# Side-chain replacements in a nanobody against a Halobacteriales polyketide cyclase/dehydrase

The surface covered by this nanobody centres on a largely hydrophobic stretch of helix near the C-terminus of the target, a polyketide cyclase/dehydrase from Halobacteriales. Neighbouring loops and the N-terminal segment border the helix, and arginines put positive charge at the edge of the site. All structures and outcomes here were computed, and none was measured.

Target sequence: MTLNPSETRIGELSFERTPDGPRLVVSREVDAAPAVVWNLLTDTHCWPEWGPSIVGVACEERFVRAGTRGHVRTVGGLELPFHVTECTDRRWTWRVAGVPATGHRVEPLREGCRVAFEVPPLAAAYTLVCWRALATIDQLARNA

Starting nanobody: EVQLVESGGGLVQAGGSLRLSCVASGITLDDSLLAWYRQPPGNERDWVATIYEDDVLYADSVKGRFTVSRDNAKNTLYLQMNSLEPEDTATYYCWDLWNNIWGQGTLVTVSS

Predicted complex (target, then binder):
Amino acid sequence: MTLNPSETRIGELSFERTPDGPRLVVSREVDAAPAVVWNLLTDTHCWPEWGPSIVGVACEERFVRAGTRGHVRTVGGLELPFHVTECTDRRWTWRVAGVPATGHRVEPLREGCRVAFEVPPLAAAYTLVCWRALATIDQLARNA
Amino acid sequence: EVQLVESGGGLVQAGGSLRLSCVASGITLDDSLLAWYRQPPGNERDWVATIYEDDVLYADSVKGRFTVSRDNAKNTLYLQMNSLEPEDTATYYCWDLWNNIWGQGTLVTVSS
């Protein structure tokens, strides 16, 4: 059915160096306060609402911080351990099942913010999931 | 019980075209997050394209030359490769991300 949706439904995709090395970065401008979006990203209770690959989270800490550990249950039925490796300056990163996973950040703008996911190059296929997540985050943040 | 089998690889001259197939069993393609990857000789696997529902995203190196499509009646994912270049030489794999299942790969060789 879909021939090539190209860029009609997709925000920005770029290649950047991060503290964790080179990453594919998927981003979207959101008309909401940076703090509102940051809360959505760090609140484990919200992950199933915006993360298309996540159906459940088991974590004793509601809001993640560096060193937070828990488990995510995926759409495919896997239950995977996670470990938050960094959570500072409106950026947090994690490892899932021992492998470096997405980075998440919020950049304040004059009006609103830019929300970005940092995807390891080997996991580039996941960028489509990140586009879907950003659209949902946008919707949730504006309705907050 | 989920299985992906690629086929359609072969030798083709630069500028030519090939269509790769990935036949899925144990899943319905509409419900899956599927990707094409390729592994050039002596190198790591590189992402080519992802399809989920009606959305498709392509790597810059193949955008405009490669097209992903799906035939639900045959439970088959296709990769139409046009304007092939020697740099496209690789083993091509399909991957079901939800189930973390890879196919065995099909070799594409593009001669200059």
């Amino acid at each position: 059915m879909t021939l090539n949706p190209s860029e009609t439904r997709i925000g920005e995709l770029s290649f950047e160096r991060t503290p964790d090395g080179p990453r594919l970065v998927v981003s979207r401008e959101v008309d909401a306060a940076p703090a509102v979006v940051w809360n959505l990203l760090t609140d484990t209770h919200c992950w199933p609402e915006w993360g298309p690959s996540i159906v459940g989270v088991a974590c004793e800490e509601r809001f993640v911080r560096a060193g937070t550990r828990g488990h995510v249950r995926t759409v495919g039925g896997l239950e995977l351990p996670f470990h938050v490796t960094e959570c500072t300056d409106r950026r947090w990163t994690w490892r899932v099942a021992g492998v470096p996973a997405t980075g998440h950040r919020v950049e304040p703008l004059r009006e609103g913010c830019r929300v970005a996911f940092e995807v390891p190059p080997l996991a580039a296929a996941y960028t489509l999931v990140c586009w879907r997540a950003l659209a949902t985050i946008d919707q949730l943040a504006r309705n907050a | 019980e989920v299985q992906l089998v690629e086929s359609g690889g072969g030798l083709v001259q630069a500028g030519g075209s090939l269509r790769l197939s990935c036949v899925a069993s144990g899943i319905t393609l509409d419900d899956s997050l599927l990707a094409w990857y390729r592994q050039p000789p002596g190198n790591e696997r590189d992402w080519v394209a992802t399809i989920y529902e009606d959305d498709v995203l392509y790597a810059d190196s193949v955008k405009g030359r490669f097209t992903v499509s799906r035939d639900n009646a045959k439970n088959t994912l296709y990769l139409q490769m046009n304007s092939l270049e020697p740099e496209d030489t690789a083993t091509y794999y399909c991957w079901d991300l939800w189930n973390n299942i890879w196919g065995q790969g099909t070799l594409v060789t593009v001669s200059s």

Numbering runs sequentially along each chain and follows no antibody scheme. At the start, binder Y37, W47 and T50 met the beginning of the helix around target A124 and A125, while binder E53 and D55 formed salt bridges with target R132. Each round made one replacement in the reference, meaning the best design up to that point.

## Round 1: T50Y

Binder T50, in CDR2, hydrogen-bonded to the backbone of target A125 and lay against A125 and L128. With tyrosine there, predicted affinity fell far below that of the reference. The variant could not be placed on the target with confidence, so its contacts are unknown. A phenol ring probably needs more room than there is this close to the helix.

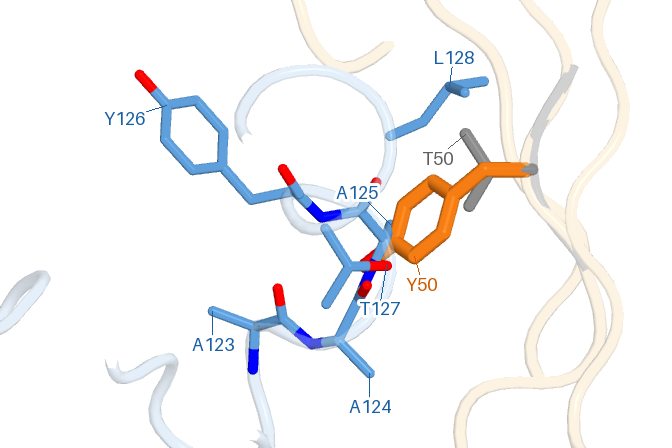
T50Y laid onto the earlier pose beside target A125 and L128, with the old side chain gray, the new one orange and target residues blue. Each close-up shows one of several predicted models, with close polar atoms joined by dashes; a bond that most other predictions lack is treated as absent in the text.

## Round 2: W98F

Binder W98, in CDR3, rested on the target loop residues S53 and V75. W98F produced looser predicted binding than the reference. No reliable pose emerged, but phenylalanine is also aromatic, which suggests that the size or shape of the indole mattered.

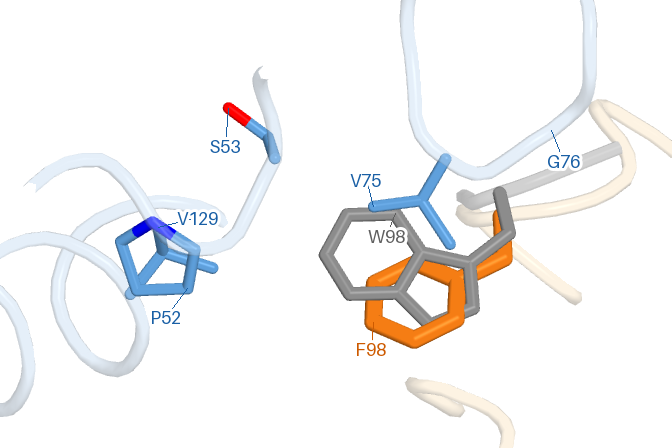
W98F laid onto the earlier pose near target S53 and V75.

## Round 3: W98G

Glycine removed the binder side chain that had touched target S53 and V75. The computed outcome was negative for binding, and the pose was uncertain. Glycine offers these loops almost no surface and may also have made CDR3 more flexible.

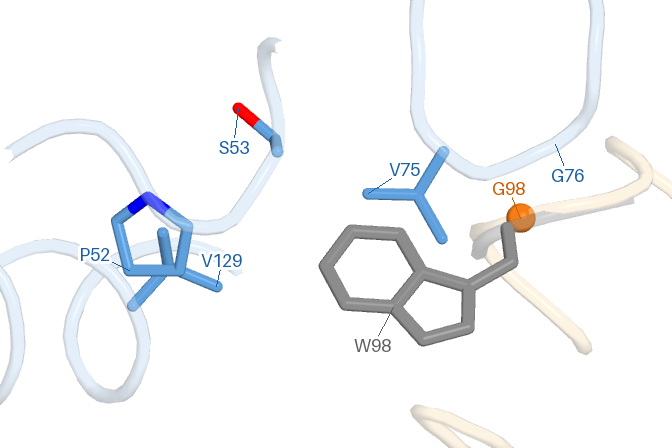
W98G laid onto the earlier pose near target S53 and V75.

## Round 4: W98T

Threonine put a short, polar side chain in place of the indole lying on target S53 and V75. This sequence was predicted to bind more loosely than the reference. Its placement was unresolved, though a hydroxyl seemed a poor substitute for a broad ring.

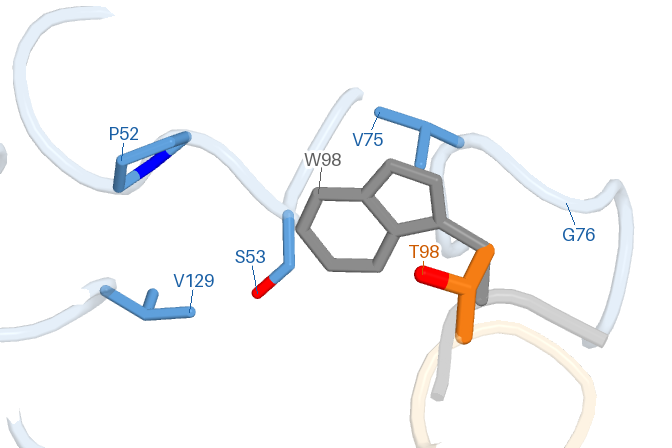
W98T with target P52, S53, V75, G76 and V129.

## Round 5: D54E

Binder D54, in CDR2, had no persistent contact with the target. Lengthening it to glutamate left predicted affinity about the same, and the reference was kept. The pose shifted, but E54 found no lasting partner either, consistent with a position outside the interface.

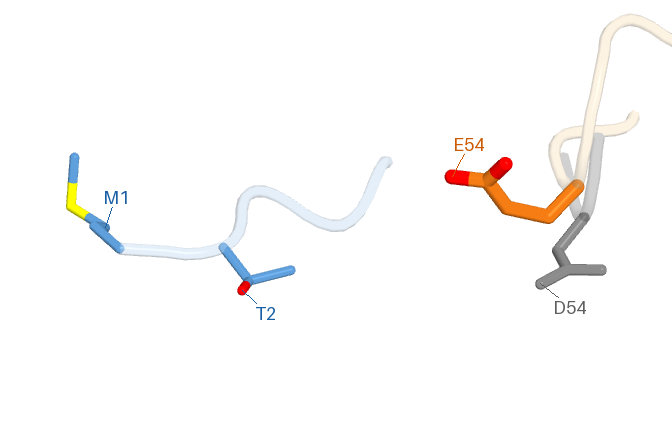
D54E with target M1 and T2.

## Round 6: W98I

Isoleucine offered a branched aliphatic group where binder W98 met target S53 and V75. The replacement gave weaker predicted binding than the reference, with no dependable pose. Hydrophobic character alone was apparently not enough.

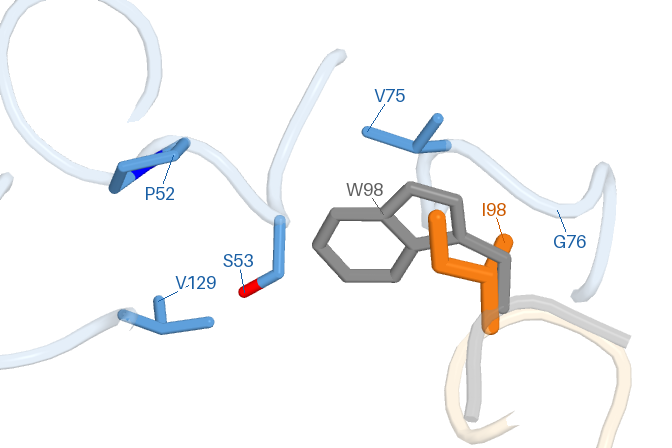
W98I laid onto the earlier pose near target S53 and V75.

## Round 7: Y52W

Binder Y52, in CDR2, lay against L128 and R132 of the target helix. The computed effect of tryptophan was strongly positive for binding, and Y52W became the reference.

W52 retained those contacts and also reached target V129 and P52. The larger ring probably buried more nonpolar surface by spanning the helix and the adjacent loop. Elsewhere, binder L97 moved from target A125 to Y126, and binder T50 lost its hydrogen bond to A125, changes that the design evidently tolerated.

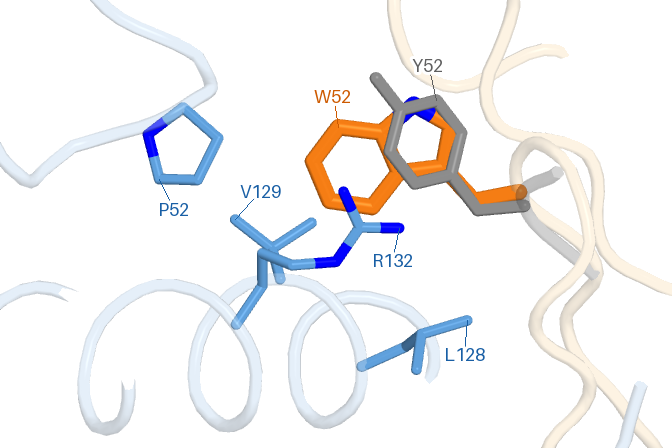
Y52W with target P52, L128, V129 and R132.

## Round 8: E53R

Binder E53 formed a salt bridge with target R132, and arginine reversed its charge. The variant was predicted to bind far more loosely than the reference.

R53 made no stable contact, and binder W52 lost touch with target V129, although the T50 hydrogen bond returned. The likely cause was the exchange of an attractive ion pair for two positive charges close together.

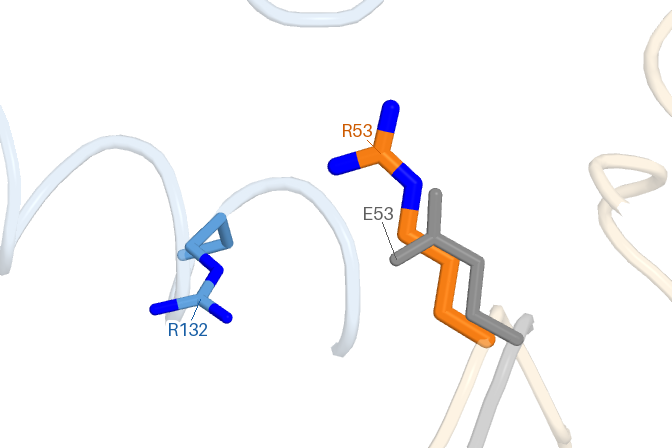
E53R with target R132.

## Round 9: N99I

Binder N99, in CDR3, only grazed target G76. Predicted affinity improved with isoleucine, and N99I was carried forward alongside Y52W.

I99 settled against G76, and binder L97 regained its contact with target A125. A glycine leaves its backbone open to a nonpolar neighbour, which may have helped, as might a subtle repositioning of CDR3.

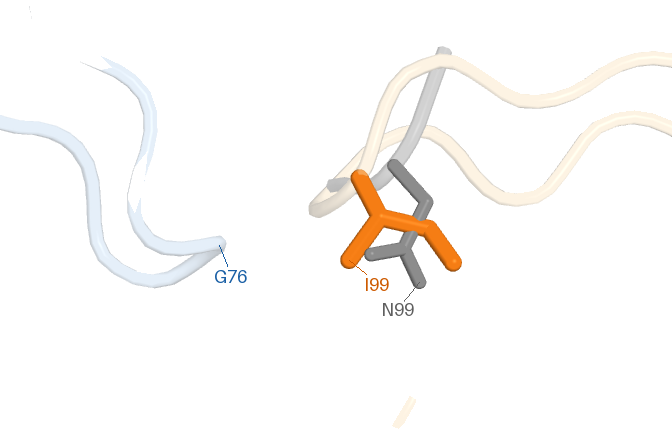
N99I with target G76.

## Round 10: L57Y

In the reference, binder L57 of CDR2 touched L3 in the target's N-terminal segment. L57Y produced much looser predicted binding.

The tyrosine lay against target L128 instead. That exchange does not by itself explain so large a loss, though a rigid ring may have fitted poorly between the N-terminal segment and the helix.

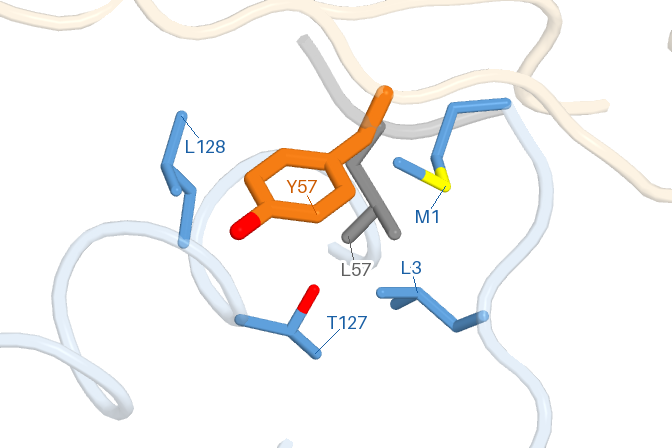
L57Y with target M1, L3, T127 and L128.

## Round 11: L33V

Binder L33, in CDR1, leaned on target V129. Shortening it to valine was computed to favor binding, and L33V joined the reference.

V33 still touched V129. Binder W98 gained target P52 and binder L57 gained T127, while I99 lost its contact with G76. The smaller side chain perhaps let its neighbours settle closer to the target.

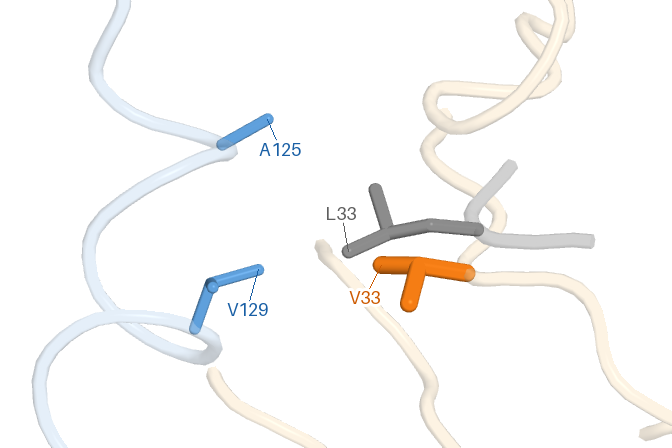
L33V with target A125 and V129.

## Round 12: W95G

Binder W95, in CDR3, touched target A125. The sequence containing glycine was predicted to bind about as tightly as the reference, which stayed in place.

G95 did not engage the target, and binder T50 also stopped resting against A125. This tryptophan therefore seemed to contribute little to the interface, though its role in the nanobody's own fold is a separate question.

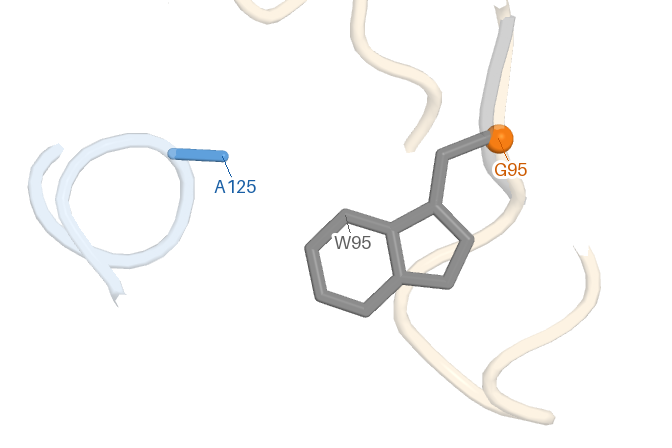
W95G with target A125.

## Round 13: W98F

Phenylalanine was tried again in the current reference, where binder W98 touched target P52, S53, V75 and V129. Predicted affinity dropped sharply.

F98 held S53 and V75 but missed P52 and V129, and the return of binder I99 to target G76 did not compensate. The indole appeared to bridge loops and helix over a distance that a single ring could not cover.

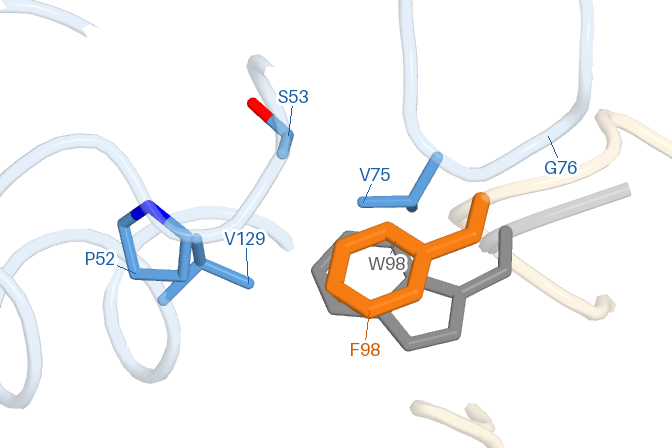
W98F with target P52, S53, V75, G76 and V129.

## Round 14: W98L

Leucine replaced the same binder tryptophan, which spanned target P52, S53, V75 and V129. It gave far looser predicted binding than the reference.

L98 reached only V75, while binder I99 again met target G76. Every replacement tried here was smaller than tryptophan and fared worse, which points to a need for its broad, flat surface.

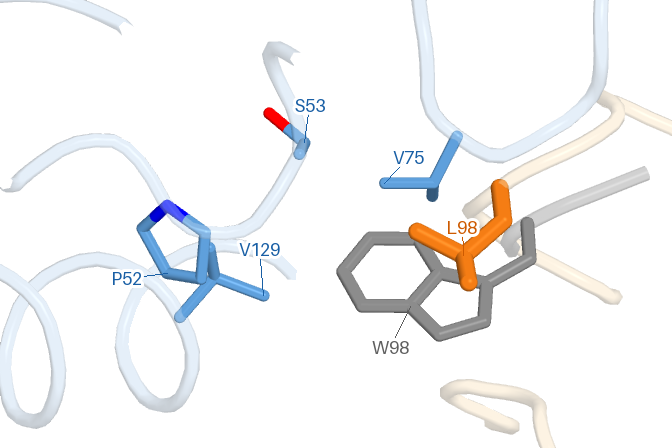
W98L with target P52, S53, V75 and V129.

## Round 15: E53D

Aspartate shortened the binder side chain that paired with target R132. The computed outcome was essentially flat for binding, so E53 was kept.

D53 preserved the salt bridge. Taken with E53R, this suggested that charge mattered more than length, perhaps because a flexible arginine can adjust to either acid.

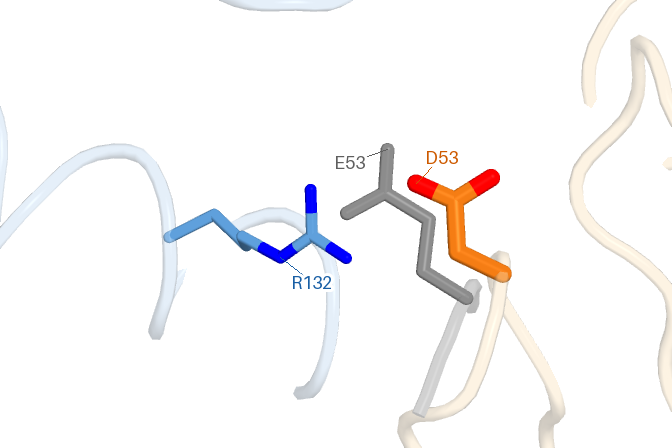
E53D with target R132.

## Round 16: L97F

Binder L97, in CDR3, sat against target A125 and Y126. The phenylalanine variant was predicted to bind much more loosely than the reference.

F97 touched Y126 but not A125, and binder W98 lost target P52. The bulkier ring probably could not tuck in where leucine did, and so disturbed its important neighbour.

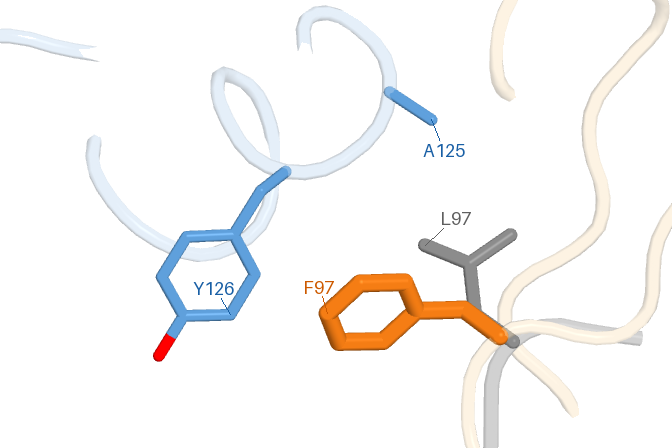
L97F with target A125 and Y126.

## Round 17: D54N

Asparagine removed the charge from binder D54, which still had no regular partner on the target. Predicted affinity stayed about level, and the reference was unchanged. N54 likewise stayed clear of the target, so this charge, unlike that of neighbouring E53, appeared dispensable.

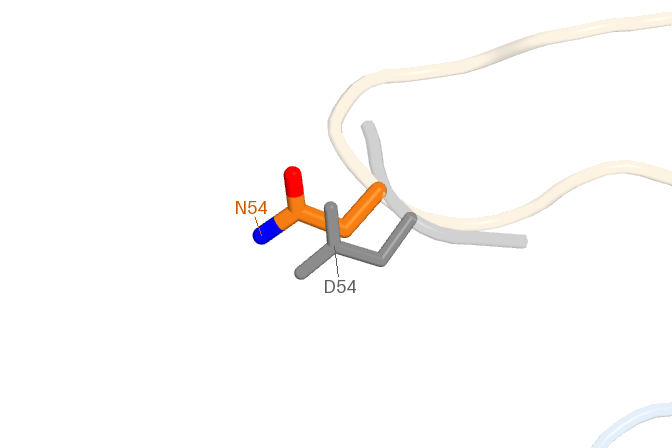
D54N, with no target residue close enough to be drawn.

## The final design

The best design combined L33V + Y52W + N99I. It was predicted to bind far better than the starting nanobody, with a confidently modelled interface that included the hydrogen bond from binder T50 to target A125.

Final nanobody: EVQLVESGGGLVQAGGSLRLSCVASGITLDDSVLAWYRQPPGNERDWVATIWEDDVLYADSVKGRFTVSRDNAKNTLYLQMNSLEPEDTATYYCWDLWINIWGQGTLVTVSS

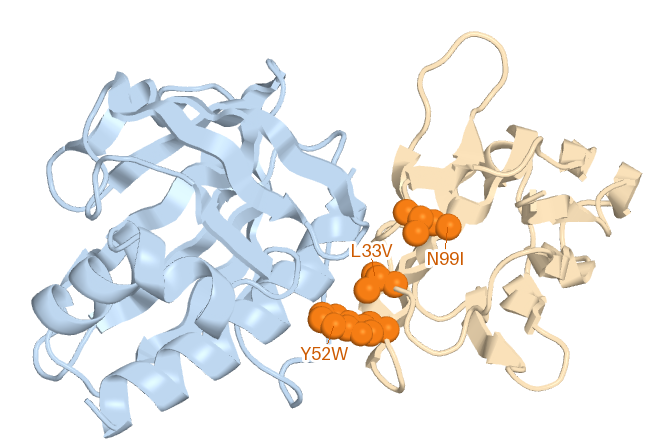
The whole final complex, with the target pale blue, the binder pale orange and side chains that differ from the start as orange spheres.

## What this target wants from a binder

The predictions favor tryptophan at binder positions 52 and 98, each linking the target helix to an adjacent loop: W52 across P52, L128, V129 and R132, and W98 across P52, S53, V75 and V129. They also favor an acid at binder position 53, either glutamate or aspartate, facing target R132.

Close to the helix, the predictions prefer modest side chains in the binder: V33, T50, L57 and L97. Isoleucine was preferred to asparagine at 99, although its contact with target G76 did not persist. Binder positions 54 and 95 tolerated the replacements tried. Binder Y37, W47 and D55 also carried the modelled interface, through backbone hydrogen bonds, nonpolar contact and salt bridges to target R9 and R132 respectively, but they were never varied.

The changes predicted to hurt, and so to avoid, are shrinking W98, placing a positive charge at 53, and introducing aromatic rings at 50, 57 or 97.